The target is the UPF0201 protein ENU61_02145 from a Nitrososphaeria archaeon.

Target sequence: MYIKYFYSPFIYVMTGGMKIRIEAEVYPTESSEKVIQAAKNLFPTINFYLEDRGGVQIVVGEGAGLESLENLKNMFRNRRIRAAARSILRQSNLNGRMVFHMNKQAAYARQASFTEPFTESPLPPIKVEVEADDIDKLIEWLTE

Starting nanobody (VHH), numbered sequentially along the chain: EVQLVESGGGLVQAGGSLRLSCVASGITVSDSSLAWYRQPPGNERDWVATIFESISVYADSVKGRFTVSRDNAKNTLYLQMNSLEPEDTATYYCWDEESDIWGQGTLVTVSS

Co-folded model of the target and the binder:
Amino acid sequence: MYIKYFYSPFIYVMTGGMKIRIEAEVYPTESSEKVIQAAKNLFPTINFYLEDRGGVQIVVGEGAGLESLENLKNMFRNRRIRAAARSILRQSNLNGRMVFHMNKQAAYARQASFTEPFTESPLPPIKVEVEADDIDKLIEWLTE
Amino acid sequence: EVQLVESGGGLVQAGGSLRLSCVASGITVSDSSLAWYRQPPGNERDWVATIFESISVYADSVKGRFTVSRDNAKNTLYLQMNSLEPEDTATYYCWDEESDIWGQGTLVTVSS
Repeated sequence: MYIKYFYSPFIYVMTGGMKIRIEAEVYPTESSEKVIQAAKNLFPTINFYLEDRGGVQIVVGEGAGLESLENLKNMFRNRRIRAAARSILRQSNLNGRMVFHMNKQAAYARQASFTEPFTESPLPPIKVEVEADDIDKLIEWLTE
Repeated sequence: EVQLVESGGGLVQAGGSLRLSCVASGITVSDSSLAWYRQPPGNERDWVATIFESISVYADSVKGRFTVSRDNAKNTLYLQMNSLEPEDTATYYCWDEESDIWGQGTLVTVSS
């Protein structure tokens, strides 16, 4: 019998050191179901749930291993934006930790589109945080 | 058909500035993944900068000196190059990732 928890240490250490955490703020004017669907469109193998942080609703998901990024990898290839993705992701690497932001509206429409946090967009982005032993190799694989 | 035409290259003294242009047809620059590359004499083509949607990213060697931008009304990509150094001497190319089309290049020579 095995029980899997939301952000348990088991996910943290199970798959060669690679883990992913996804967060998307839900504005009061948004549907939490649509925000979950947007995140699920990018990361279909991750289960998402709602957290309440001081009155702010956050969609949260955690995963581990390369399978959690396979769909995103396919989306970069299918849209022919692998070189752009590689360049953007390489700028986000901080000591084994990579943080990037995806456009929520594009994700709902099943498109992988990068955005900047806290600027110009009417809606907050989908924040993606990845930790791995070798982020450079992960980026190379993700954008090949 | 996609066409990219660079211009604005020339001879400039170290410390100087130039702005390169890349006029596009067959694509819309606001929707495209576009990049600048450069090929120093006798060397391979090196990535300089990328602009995609709201994000611009730069090679370490040019950060703080070069700025990529676009003018959607003119369907034109720009590279503003400041504080130029002799090591910036190269033929500069724009590239559209989706079509895999390159421009013909524009030569930049930075004299000491």

All structures are predicted, and calculation rather than experiment decides whether a substitution strengthens, weakens or maintains binding.

## Variant 1: E97→D

In the binder's CDR3, E97 lies against target R80, I81 and A83 and hydrogen-bonds to the backbone of R82, A83 and A84. Shortening it to aspartate is strongly disfavored by the calculation. No reliable binding pose emerges. The charge is unchanged, so the likely problem is reach.

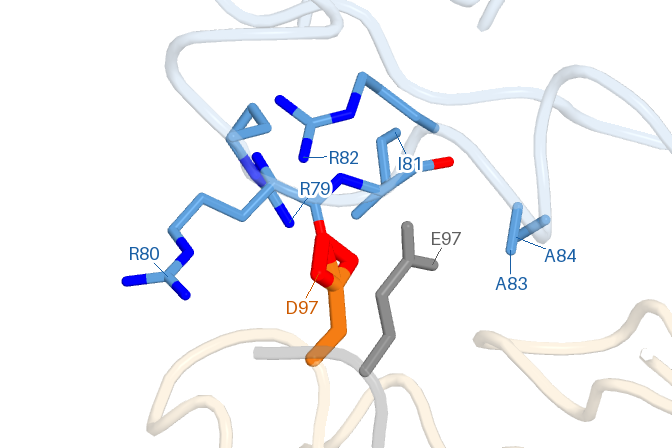
E97→D beside target R79 through A84, with the old side chain gray, the new one orange and target residues blue. Here and below, any dashes link polar atoms that lie close in one sampled model; a bond that most other predictions lack is treated as absent in the text.

## Variant 2: E97→V

Valine replaces the same glutamate, which bonds to the target backbone from R82 to A84. This variant ranks far worse than the starting design and cannot be placed with confidence. Valine's short hydrocarbon side chain accepts no hydrogen bonds, which probably costs the binder an anchor.

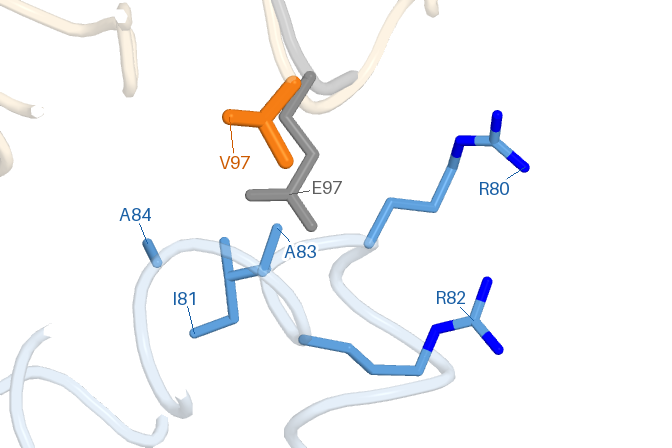
E97→V laid onto the starting design's pose, with target R80 through A84.

## Variant 3: S33→D

S33 in CDR1 only grazes target A84. With aspartate here, the design comes out far behind in the prediction. Its pose is uncertain, but a charged group may be hard to accommodate beside the nonpolar A84.

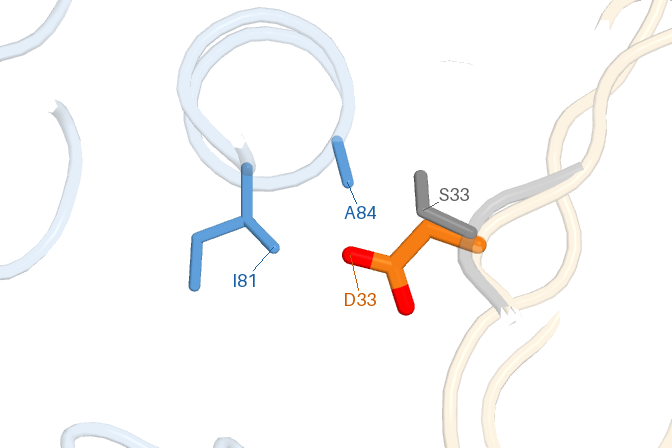
S33→D superimposed on the starting design's pose, near target I81 and A84.

## Variant 4: Y58→I

Y58 in CDR2 hydrogen-bonds through its backbone to target Q91. Isoleucine ranks about the same and is not kept. The bond persists, as expected of a contact that does not use the side chain.

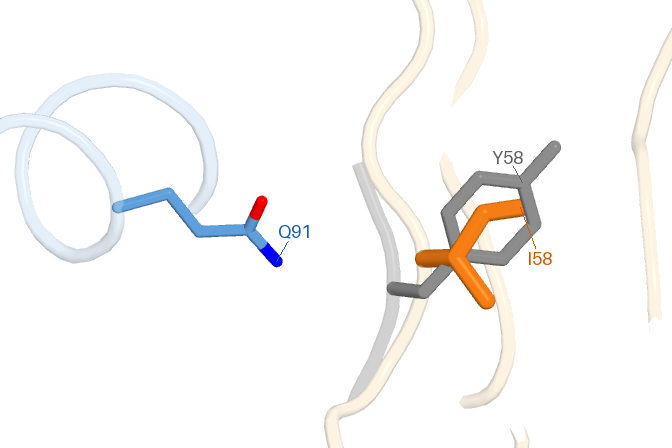
Y58→I next to target Q91.

## Variant 5: S33→A

Alanine removes the hydroxyl from binder S33, at the edge of contact with target A84. The calculation favors this variant, and it becomes the parent sequence on which further substitutions are made.

A33 lightly brushes target I81 and A84. Elsewhere, binder F52 loses contact with A84, and binder E98 loses its backbone hydrogen bond to R80. These contacts do not readily explain the gain, though a methyl group may suit the nonpolar surroundings better than a hydroxyl.

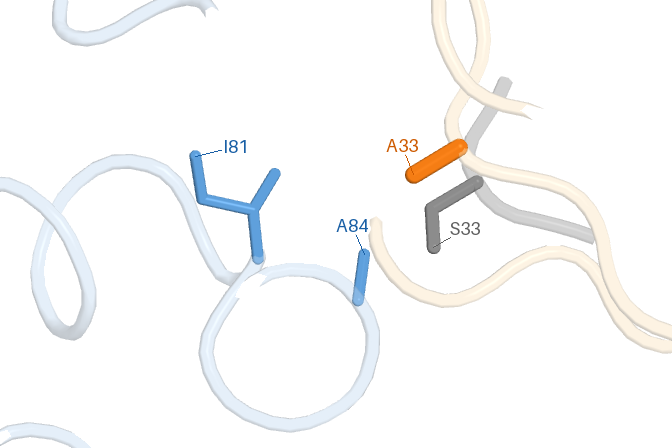
S33→A facing target I81 and A84.

## Variant 6: S54→G + V57→I

In CDR2, S54 hydrogen-bonds to target T115 and the backbone of E116, while V57 rests on the target helix at S87, I88 and Q91. The pair ranks far worse than the parent sequence. G54 loses both bonds and just reaches target E120, and I57 keeps valine's partners. Lost bonds, a looser loop or crowding could each contribute.

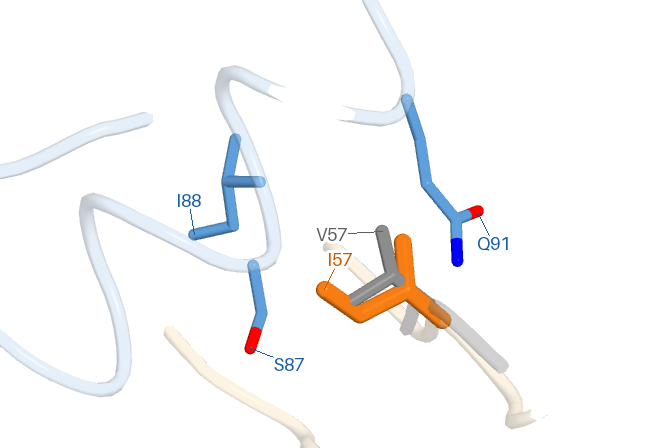
V57→I against target S87, I88 and Q91.

## Variant 7: F52→H + S54→Y

F52 in CDR2 contacts target R79, I81, I88, S113 and F114, and binder S54 bonds to T115 and E116. Changing both puts the design behind in the prediction.

H52 retains I88 and F114 and adds a hydrogen bond to the F114 backbone. Y54 lies along target T119, E120 and S121, and binder E98 gains contact with I81. The new contacts apparently do not make up for phenylalanine's broader packing or serine's bonds, though the two effects cannot be separated.

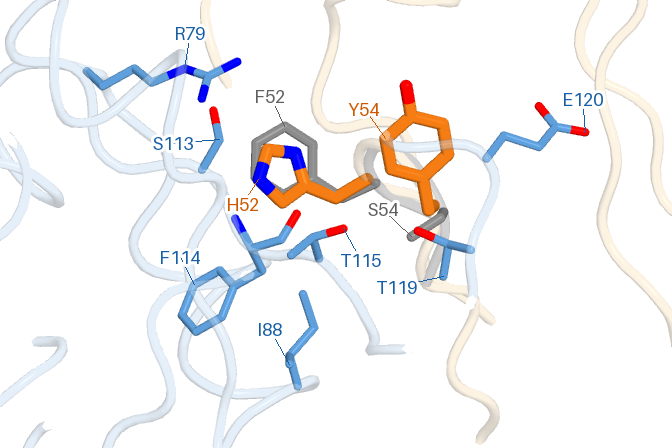
F52→H + S54→Y with target R79, I88, S113, F114, T115, T119 and E120.

## Variant 8: V57→I

Binder V57, which meets target S87, I88 and Q91, now becomes isoleucine alone. The calculation strongly disfavors it. The same three residues remain in contact, so the cause is not evident, but the extra carbon may crowd the helix. This substitution could be enough to account for variant 6.

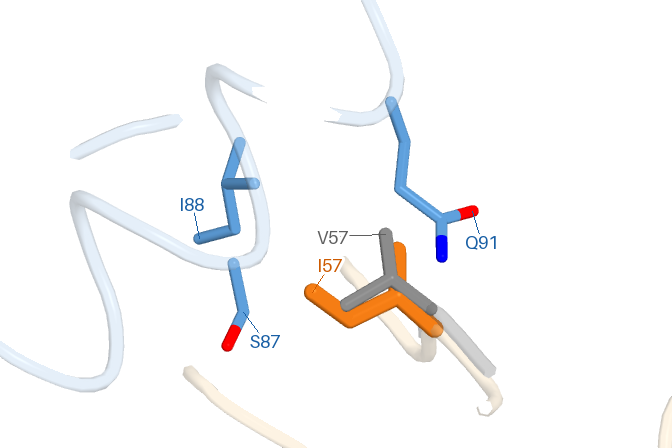
V57→I beside target S87, I88 and Q91.

## Variant 9: E97→D

Aspartate is tried in the A33 parent sequence, where E97 still bonds to the backbone of target R82, A83 and A84. It comes out far behind, again without a dependable pose. Those target residues lie near the start of a helix, where free backbone NH groups attract a carboxylate. Glutamate probably caps this helix end from a distance that aspartate cannot span.

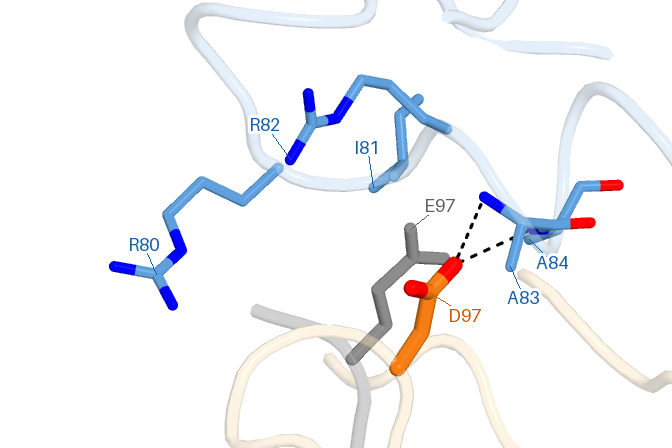
E97→D with target R80 through A84.

## Variant 10: A33→N + S54→G

Binder A33 skims target I81 and A84, and binder S54 bonds to T115 and E116. Together the substitutions rank far worse.

N33 sits against A84, while G54 has no stable target contact. Binder F52 regains A84, and binder E98 recovers its backbone bond to R80. A larger polar group at 33 or the loss of serine's bonds may be responsible, but neither substitution is isolated.

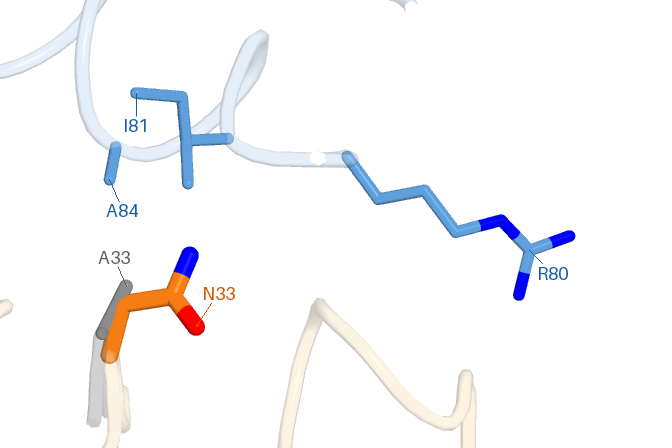
A33→N near target R80, I81 and A84.

## Variant 11: E98→Q

E98 in CDR3 forms a salt bridge with target R79 in the parent sequence. Its neutral counterpart, glutamine, comes out ahead in the prediction and is carried forward with A33.

Q98 hydrogen-bonds to the R79 backbone and rests against R80. Binder F52 picks up A84, while binder S54 loses its bond to the E116 backbone. An amide can donate a hydrogen bond as a carboxylate cannot, and it sheds water more easily, which may outweigh the lost salt bridge.

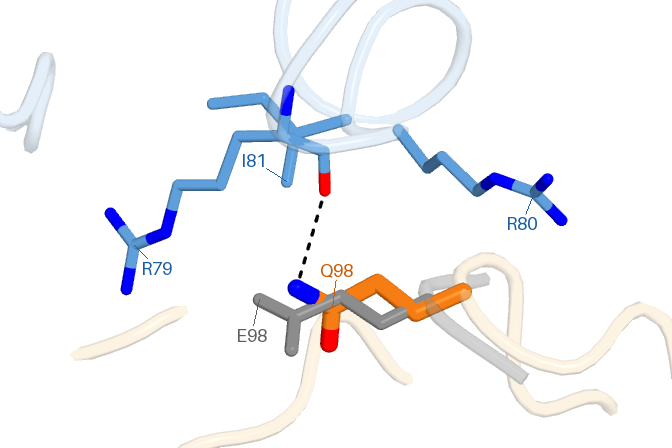
E98→Q alongside target R79, R80 and I81.

## Variant 12: V57→L

Leucine lengthens binder V57 where it meets target S87, I88 and Q91. Against the new parent sequence, it ranks far worse. L57 touches the same residues. Leucine branches differently from isoleucine, so added bulk is the more plausible shared problem.

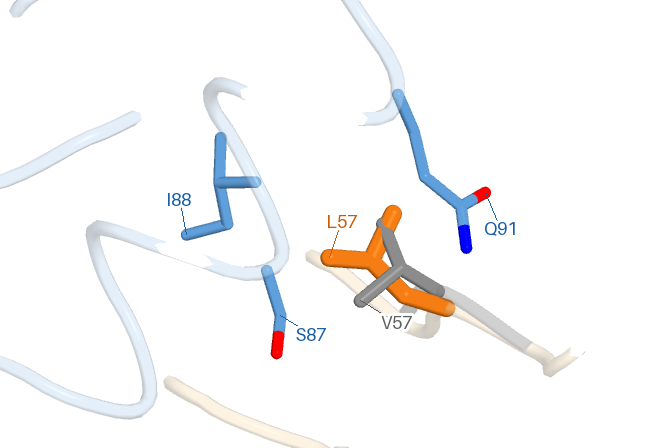
V57→L against target S87, I88 and Q91.

## Variant 13: V57→Q

Glutamine puts a longer, polar side chain where binder V57 contacts target S87, I88 and Q91. The variant is heavily disfavored by the calculation. Q57 keeps those neighbors without gaining a hydrogen bond to them, so it probably adds volume and polarity for no return.

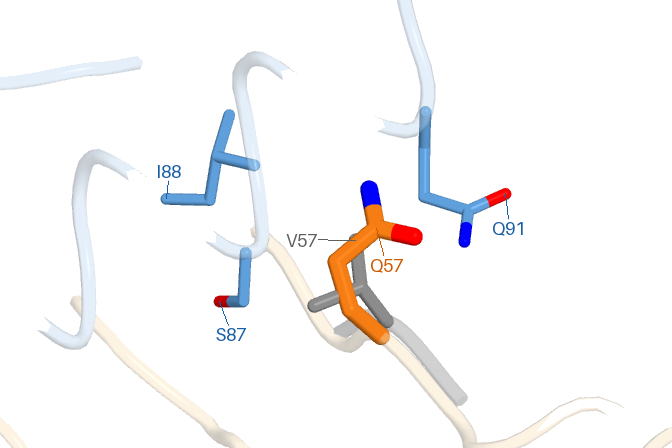
V57→Q facing target S87, I88 and Q91.

## Variant 14: V57→I

With Q98 present, isoleucine again replaces the valine lying on target S87, I88 and Q91. It ranks worse, though less severely than before. Its partners are unchanged, and limited room remains the likely explanation.

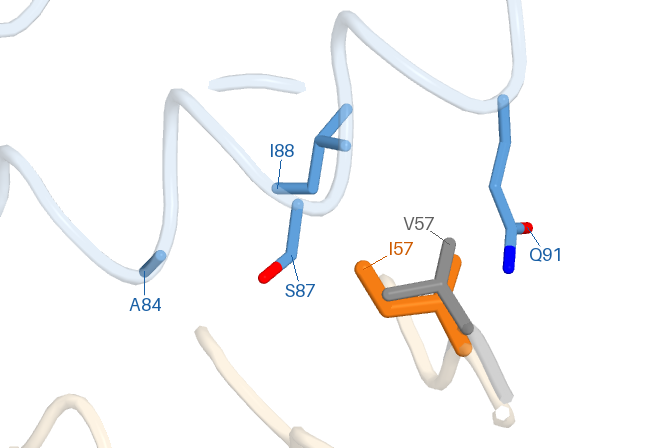
V57→I with target A84, S87, I88 and Q91.

## Variant 15: D31→R

This substitution reverses the charge of D31, a CDR1 residue with no persistent target contact. The prediction comes out roughly level, and the parent sequence stays. R31 also makes no lasting contact, which presumably explains the indifference.

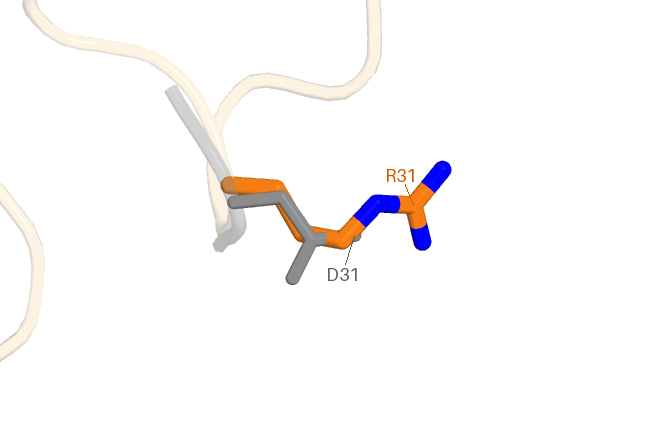
D31→R, with no target residue near enough to be drawn.

## Variant 16: F52→Q

Binder F52 now lies against target R79, I81 and A84. Glutamine here falls far behind in the prediction. Q52 instead hydrogen-bonds to target S113 and the F114 backbone. As with histidine, polar bonds seem a poor exchange for covering the nonpolar surface around I81.

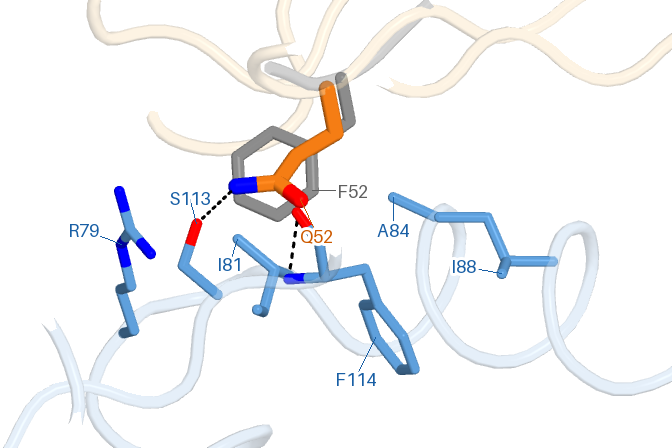
F52→Q among target R79, I81, A84, I88, S113 and F114.

## Variant 17: E97→L

Leucine is close in size to binder E97, which contacts target R80, I81 and A83 and bonds to the helix backbone. The calculation disfavors it by a wide margin and yields no trustworthy pose. Together with aspartate and valine, this suggests that the site needs both glutamate's length and its hydrogen-bonding tip.

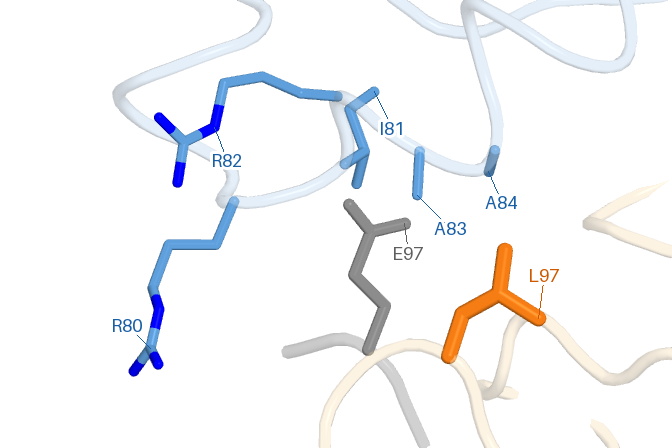
E97→L beside target R80 through A84.

## Variant 18: F52→I + V57→A

Two CDR2 side chains shrink: F52, on target R79, I81 and A84, and V57, on target S87, I88 and Q91. The combination ranks better and becomes the parent sequence.

I52 covers the nonpolar I81, A84 and I88, while A57 keeps S87 and I88 but leaves Q91. Binder E53 gains contact with target F114 and loses a hydrogen bond to S113. Smaller hydrophobic groups may let CDR2 settle more closely onto the helix, though neither substitution can be credited alone.

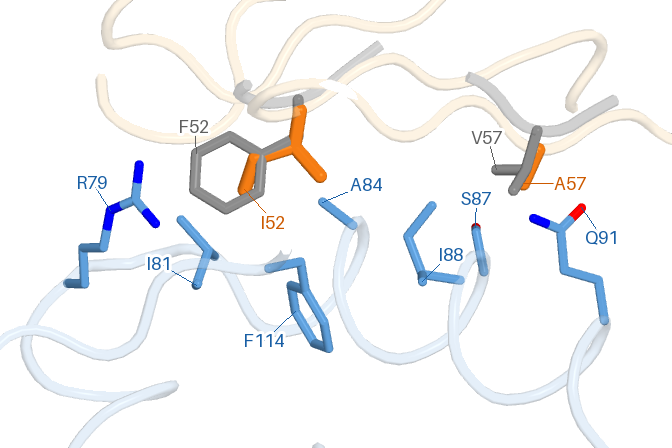
F52→I + V57→A with target R79, I81, A84, S87, I88, Q91 and F114.

## Final design

The best design carries S33→A + F52→I + V57→A + E98→Q. It ranks far better than the start, and its interface is predicted with confidence.

Final sequence: EVQLVESGGGLVQAGGSLRLSCVASGITVSDSALAWYRQPPGNERDWVATIIESISAYADSVKGRFTVSRDNAKNTLYLQMNSLEPEDTATYYCWDEQSDIWGQGTLVTVSS

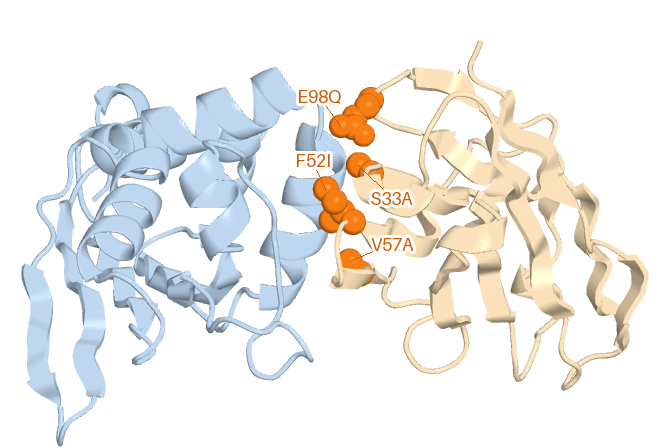
The final complex, with the target pale blue, the binder pale orange and side chains that differ from the start as orange spheres.

## What the predictions favor

The modelled interface centers on the target helix running from I81 through Q91. In CDR3, the predictions favor glutamate at 97, bonded to the backbone of target R82 through A84, and glutamine over glutamate at 98, despite the target's nearby arginines.

Along the helix, they favor alanine at binder position 33, a hydrophobic residue at 52 and a small one at 57, with I52 and A57 supported only as a pair. Binder W47, T50 and W95 also touch the helix, E53 forms a salt bridge with target R79, and I55 spans target I88 and the loop from F114 to E116. These five positions are untested, whereas binder positions 31 and 58 tolerate the one substitution tried at each.

The calculations argue against shortening binder residue 97 or making it nonpolar, placing aspartate at 33, making 52 polar, and exceeding valine's size at 57. Every variant replacing binder S54 also falls behind, but always alongside another substitution, so its own contribution remains uncertain.